Engineer: The binder covers a patch of strands and a neighbouring helix, mixing hydrophobic and acidic side chains, on a DUF2442 domain-containing protein from Sphingomonas. It is an antibody Fv with heavy (HC) and light (LC) chains.

Target: MLALEIIGEHEIYVWHVDGVAGRVKFEDGFFHGVFAHLKDSALFDEVDVVCGAVAWPGELDIAPDAMHDELAAHGEWILN

Starting design: VH: EVQLVESGGGVVQPGRSLRLSCAASGFTFSDSNMHWVRQAPGKGLEWVAVILHVNNQSYYADSVKGRFTISRDNSKSTLYLQMNNLRAEDTAVYYCARKRERKSGGGVVIRFGFEYWGQGTLVTVSS VL: QSVLTQPPSVSAAPGQKVTISCSGSSSNIGSLYVSWYQQLPGTAPKLLIYDSSKRPSGIPDRFSGSKSGTSATLGITGLQTGDEADYYCGTFDDSLDGAVFGGGTKLTVL

In silico complex, binder last:
């Protein structure tokens, strides 16, 4: 079970049921291909939690195990 | 109409304990993270603690860590703050608060801003 | 671990415009959304601005928020005597998984 707060432009805070939590920041290199439109913060801020994953409309998501493991290892995750 | 109503404040001696309650209504309490924020007389706002709706995980300001315990009872839509080993600097009006939320089909997304506040309950720690 | 700094007081006449600043750092205001609160005497705080520039329903558009660099600004136009209150800024604080508030600004309408 994942909880999500939008804390800044292209930046979220994520909490996992096991207590792993941290900041996730999306930098310019992330916004390509199927994610390109999310550079617009109004569209990015439509982010939701779907089936335990950070997701956007159009079946776009971030692998939940990768997010968990990065936050567990480093306390934050910067996607570029 | 979201409502938050705090209770349990009073005058206590240093070293004693007090439990605050916050009765919530007008929203699905079990889906929301809940916060305590305090304000010493004539001073500004100080965030105290949060309890998550996910796993009831809790986080605290350093000034209260180890002395205060935030908890919730979803069946009663009630938030609690157990305050142990109270000190004079804990004297404040205590507010329960909830951040702005966007509901969606998959859950709740939290926006940054405390949208709902109770009217507060005064705790005075004095000998 | 950054402190949000606000001027202790500001004043202006009814009908005029005032701004209230909130100064922080690159790790808070520089990257995070800012919220603003109005606290009328003897009452709980009320959310005026969230996500740096957005108004909740019921907040008139004479209240505005913006930020630039490591500073945020609350703007109030068409000042009314009922705007006399304390105003606080706030951001997420990832060192606490919580929030941090500015010290507050007392607005006097003269």
């Amino acid at each position: 079970m994942l909880a999500l707060e939008i804390i800044g432009e292209h930046e979220i805070y994520v909490w996992h049921v096991d207590g792993v939590a941290g900041r996730v920041k999306f930098e310019d290199g992330f916004f390509h291909g199927v994610f390109a439109h999310l550079k617009d913060s109004a569209l990015f801020d439509e982010v939701d939690v779907v089936c335990g994953a950070v997701a956007w409309p159009g079946e776009l998501d971030i692998a939940p195990d990768a997010m968990h493991d990065e936050l567990a290892a480093h306390g934050e995750w910067i996607l570029n | 109409e979201v409502q938050l109503v705090e209770s349990g404040g009073g005058v206590v001696q240093p070293g004693r304990s007090l439990r605050l309650s916050c009765a919530a209504s007008g929203f699905t309490f079990s889906d929301s993270n809940m916060h305590w924020v305090r304000q010493a007389p004539g001073k500004g706002l100080e965030w105290v603690a949060v309890i998550l709706h996910v796993n009831n995980q809790s986080y605290y300001a350093d000034s209260v860590k180890g002395r205060f315990t935030i908890s919730r009872d979803n069946s009663k839509s009630t938030l609690y703050l157990q305050m142990n080993n109270l000190r004079a600097e804990d004297t404040a009006v205590y507010y329960c608060a909830r951040k702005r939320e966007r509901k969606s089909g998959g859950g709740v997304v939290i926006r940054f801003g405390f949208e709902y506040w109770g009217q507060g309950t005064l705790v005075t720690v004095s000998s | 671990q950054s402190v949000l700094t606000q001027p202790p007081s500001v004043s202006a006449a009814p009908g005029q415009k005032v701004t209230i600043s909130c100064s922080g750092s690159s790790s808070n205001i520089g990257s995070l959304y800012v919220s603003w609160y109005q606290q009328l005497p003897g009452t709980a705080p009320k959310l005026l601005i969230y996500d740096s520039s957005k108004r909740p329903s019921g907040i008139p558009d004479r209240f505005s928020g913006s930020k630039s660099g490591t500073s945020a600004t609350l703007g109030i136009t068409g000042l009314q005597t009922g705007d006399e209150a304390d105003y606080y800024c706030g951001t997420f604080d990832d060192s606490l998984d919580g929030a941090v508030f500015g010290g507050g600004t007392k607005l006097t309408v003269l």

Analyst: All structures and binding effects here are computed from a model of the interface, not measured. Numbering runs sequentially along each chain, without an antibody scheme, and residues lacking an HC or LC label are the target's.

Engineer: HC V109 rests against L4, I6 and D48. Does HC V109R compromise recognition of the target?

Analyst: Yes, predicted recognition is compromised. The arginine leaves L4 and I6 to lie along E46, V47 and D48, hydrogen-bonding to the E46 backbone. A compact hydrophobic residue probably suits this spot better, so valine stays.

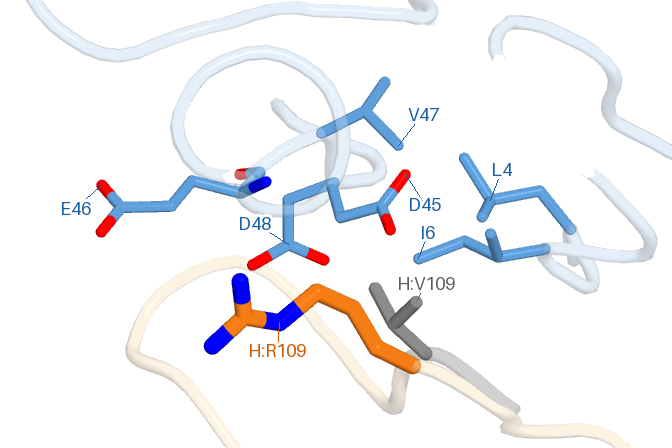
HC V109R near target L4, I6 and E46 to D48, with the old side chain gray, the new one orange and target residues blue. Here and below, any dashes link polar atoms that lie close in one sampled model; some don't hold up in repeat predictions, and the text doesn't count them.

Engineer: HC V54 touches L2 and V17. LC Y33 lies along I6 to E9, hydrogen-bonding to D45 and, backbone to backbone, to I7. Does HC V54M with LC Y33I bind better or worse than the running best?

Analyst: Much worse; predicted binding drops sharply. Methionine trades L2 for M1, while isoleucine keeps the backbone bond but loses E9 and D45. Losing those acidic partners may matter, though the two mutations' effects can't be separated.

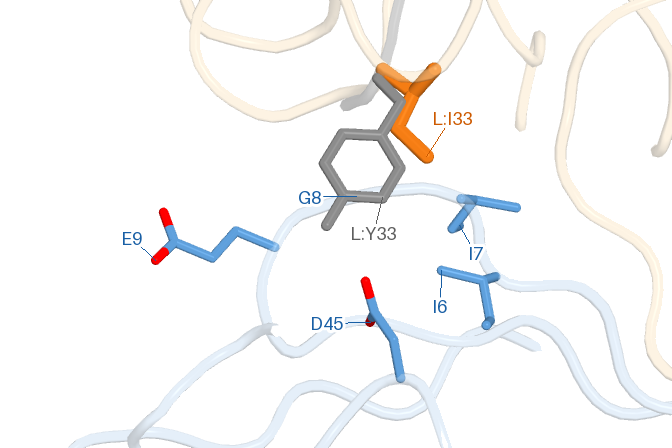
LC Y33I beside target I6 to E9 and D45.

Engineer: HC G107 just grazes V49. Before I order HC G107E with LC Y33G, which removes that ring along I6 to E9, does the pair hurt binding?

Analyst: Yes, predicted binding suffers badly. No reliable pose emerges, so there are no new contacts to interpret, and neither mutation can be singled out.

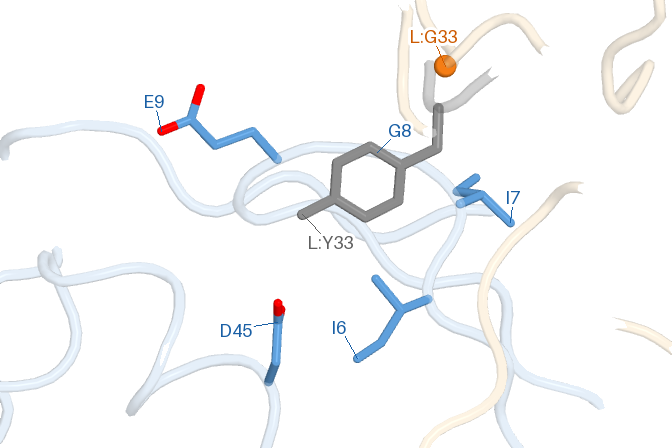
LC Y33G with target I6 to E9 and D45.

Engineer: HC R111 leans on I6 and forms a salt bridge with D45. Does HC R111N compromise recognition?

Analyst: No, modelled recognition improves, making this the running best. Asparagine only brushes E5 and I6, and the salt bridge is gone. The contacts don't explain the gain.

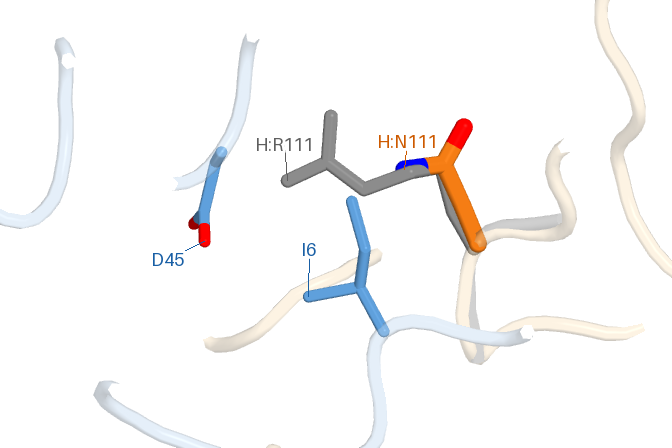
HC R111N near target I6 and D45.

Engineer: HC N55 hydrogen-bonds to the backbone of V17 and D18. Is HC N55G better or worse than the running best?

Analyst: Neither, predicted binding is about the same, so it isn't kept. Glycine makes no lasting contact, while HC V54 picks up L2. The asparagine's bonds appear dispensable.

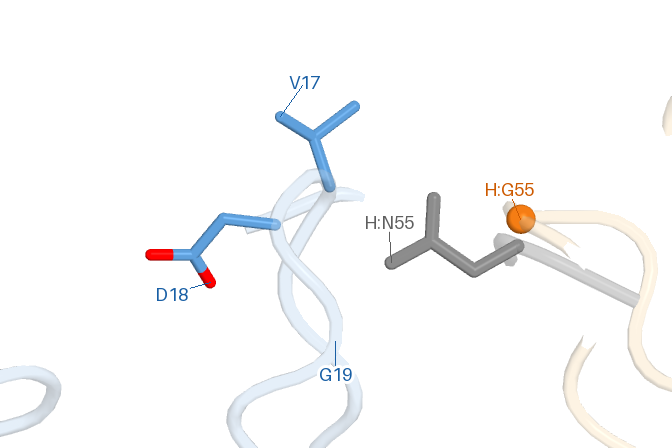
HC N55G beside target V17, D18 and G19.

Engineer: HC F112 makes only glancing contact with E5 and I6. Before HC F112S goes on the order sheet, does it hurt binding?

Analyst: No, it is predicted to help, and it carries forward. Serine's contact is just as faint, but HC V108 gains a backbone bond with L2 and HC V54 settles against L2, while HC R102 loses its bond to D45. Removing the bulky ring may let the loop sit differently.

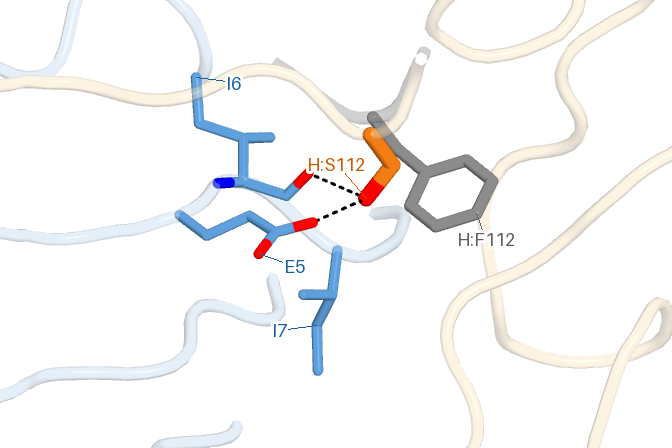
HC F112S near target E5, I6 and I7.

Engineer: LC Y33 now covers I6 to E9 and D45, with its bonds to I7 and D45 intact. Does LC Y33H compromise recognition?

Analyst: Yes, computed recognition weakens, and tyrosine stays. Histidine keeps both bonds but loses I6, and contacts with L2 disappear elsewhere. The smaller ring may give up packing without adding a stronger interaction in return.

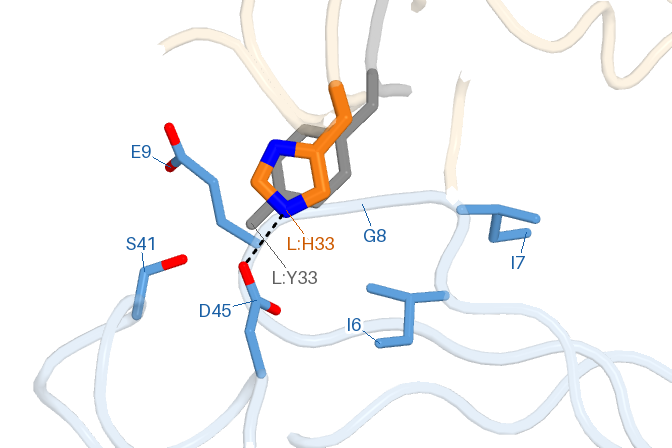
LC Y33H among target I6 to E9, S41 and D45.

Engineer: HC R102 hydrogen-bonds to the V47 backbone. Does HC R102G bind better or worse than the running best?

Analyst: Far worse, by the prediction. Glycine has no stable hold on the target, and HC V54 and HC V108 both lose L2. A long side chain that donates hydrogen bonds probably helps anchor this loop, and glycine may also loosen it.

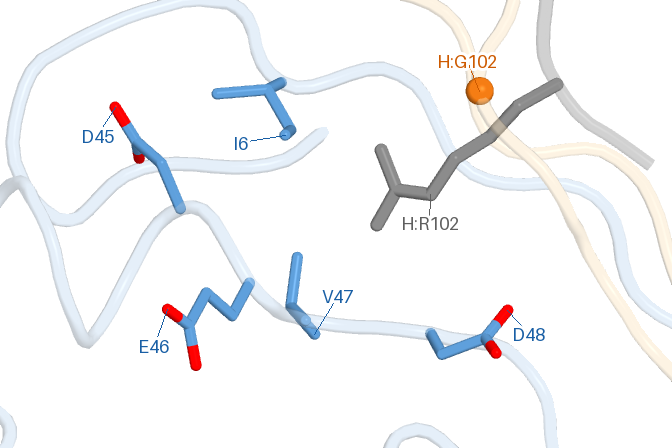
HC R102G near target I6 and D45 to D48.

Engineer: HC K99 lies against E5 and forms a salt bridge with it. Would HC K99H hurt binding?

Analyst: Yes, expected binding suffers greatly. Histidine scarcely reaches E5, and LC F92 loses its contact there too. Being shorter and mostly uncharged, histidine probably cannot replace the lysine's charge pairing.

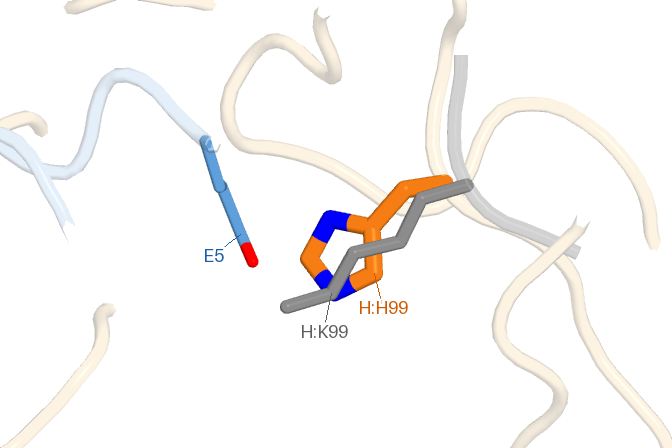
HC K99H beside target E5.

Engineer: HC L52 sits against W15, and HC N55 bonds to the V17 backbone. Does HC L52I with HC N55G compromise recognition?

Analyst: No, predicted recognition improves, and both join the running best. Isoleucine keeps W15, while glycine skims V17. HC H53 and HC V54 gain A3, and HC Q57 bonds to the H16 backbone, though HC S104 and HC V108 lose bonds to the target's backbone. The mutated loop may seat more closely. HC N55G alone is neutral on an earlier background, but no candidate isolates HC L52I, so the credit goes to the pair.

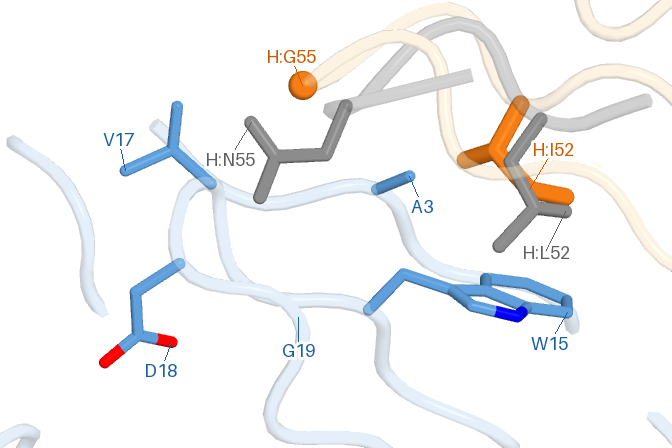
HC L52I and HC N55G near target A3, W15 and V17 to G19.

Engineer: LC Y33 still spans I6 to E9 and bonds to D45. Is LC Y33M better or worse than the running best?

Analyst: Much worse; modelled binding falls steeply. Methionine keeps the backbone bond and touches I7 and G8, but loses I6, E9 and D45. It likely lacks both the ring's coverage and a polar tip for the acids, and a new salt bridge from LC K54 to D45 doesn't rescue it.

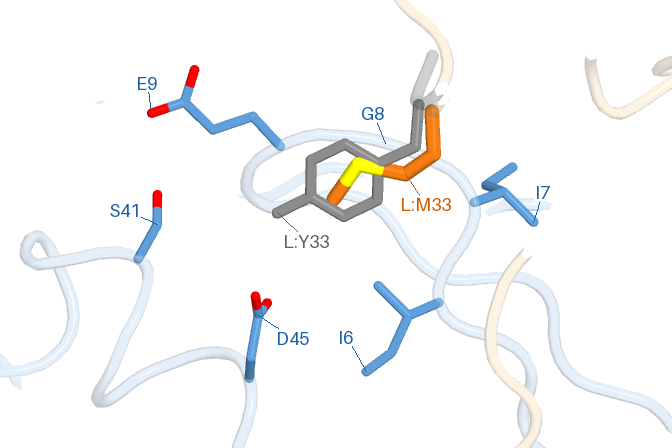
LC Y33M among target I6 to E9, S41 and D45.

Engineer: Before I order LC Y33R, replacing that same tyrosine against I6 to E9 and D45, does it hurt binding?

Analyst: No, it's predicted to be essentially neutral, so tyrosine remains. Arginine loses I6 but keeps the I7 backbone bond and forms salt bridges with E9 and D45. HC S112 also gains bonds to E5 and the I6 backbone. Charge pairing plausibly makes up for the lost packing.

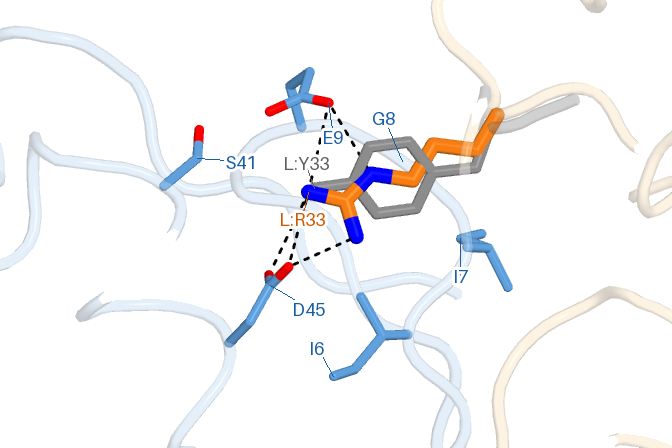
LC Y33R among target I6 to E9, S41 and D45.

Engineer: HC I110 pairs its backbone with L4 and I6 and touches L4 and E5, while HC N111 brushes E5 and I6. Does HC I110N with HC N111R compromise recognition?

Analyst: No, computed recognition is about unchanged, and the pair isn't kept. HC N110 loses the L4 packing but retains both backbone bonds, which may be what counts there. HC R111 regains I6 and the D45 salt bridge. The two mutations could also be masking each other's effects.

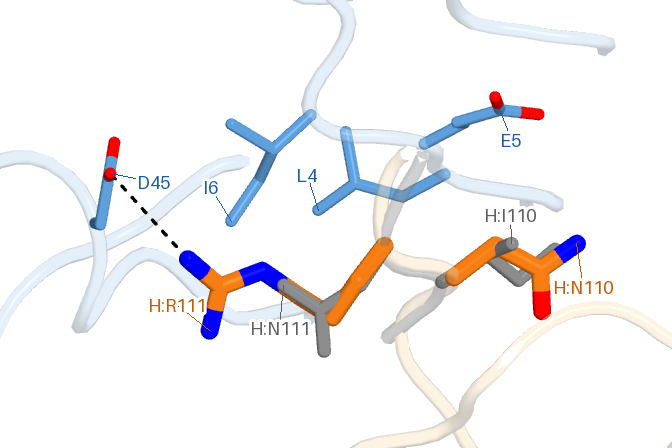
HC I110N and HC N111R near target L4, E5, I6 and D45.

Engineer: HC R102 now bonds to the backbone of D45 and V47 and rests on E46. Does HC R102K bind better or worse than the running best?

Analyst: Neither, the prediction is about the same, and arginine stays. Lysine keeps only the D45 backbone bond, while HC V109 gains D48. Unlike glycine, another long, positive donor seems sufficient.

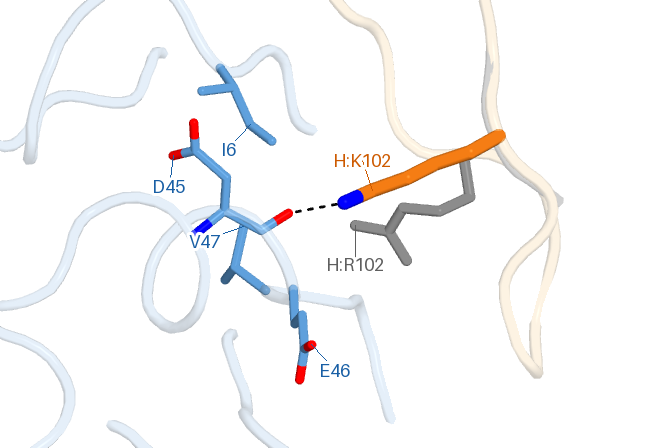
HC R102K near target I6 and D45 to V47.

Engineer: LC D51 sits close to D45, which is also negative. Would LC D51E hurt binding?

Analyst: No, it's essentially neutral in the model, and isn't adopted. Glutamate leaves the same charge near D45, so any repulsion presumably persists. HC S112 gains bonds to E5 and the I6 backbone without evident benefit.

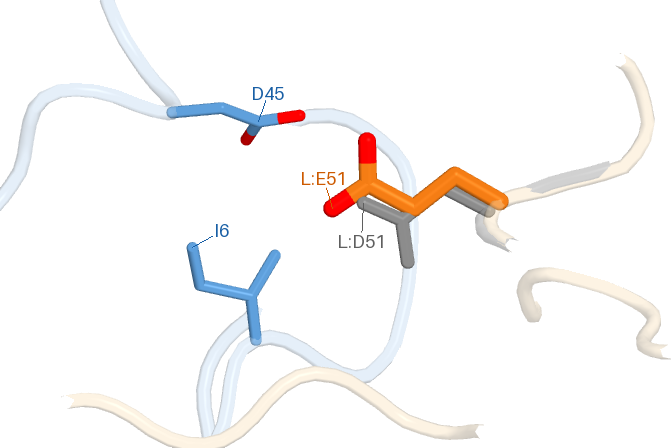
LC D51E near target I6 and D45.

Engineer: Which design comes out best overall?

Analyst: The one carrying HC L52I, HC N55G, HC R111N and HC F112S. It is predicted to bind far better than the start, with a confidently modelled interface.

Final design: VH: EVQLVESGGGVVQPGRSLRLSCAASGFTFSDSNMHWVRQAPGKGLEWVAVIIHVGNQSYYADSVKGRFTISRDNSKSTLYLQMNNLRAEDTAVYYCARKRERKSGGGVVINSGFEYWGQGTLVTVSS VL: QSVLTQPPSVSAAPGQKVTISCSGSSSNIGSLYVSWYQQLPGTAPKLLIYDSSKRPSGIPDRFSGSKSGTSATLGITGLQTGDEADYYCGTFDDSLDGAVFGGGTKLTVL

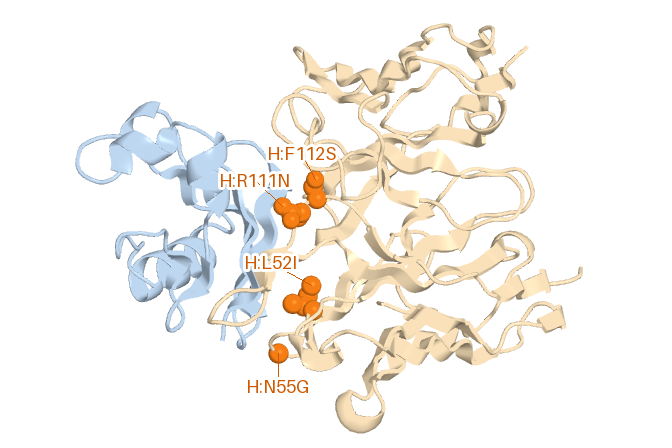
The whole final complex, with the target pale blue, the binder pale orange and side chains that differ from the start as orange spheres.

Engineer: So what does this target want from a binder?

Analyst: The predictions favor backbone pairing along the strand from L4 to I7, through HC I110 and LC Y33, with hydrophobic and charged contacts around it. They favor a compact hydrophobic residue at HC 109 against L4 and I6, lysine at HC 99 for E5, and arginine or lysine at HC 102 to reach the backbone around D45. LC 33 does best with tyrosine or arginine, which engage both E9 and D45.

They also favor the smaller, polar asparagine and serine at HC 111 and HC 112, and isoleucine at HC 52 against W15 together with glycine at HC 55. They argue against arginine at HC 109, histidine at HC 99, glycine at HC 102, and histidine or a nonpolar replacement at LC 33. On this acidic surface, positive charge is predicted to pay only at particular positions.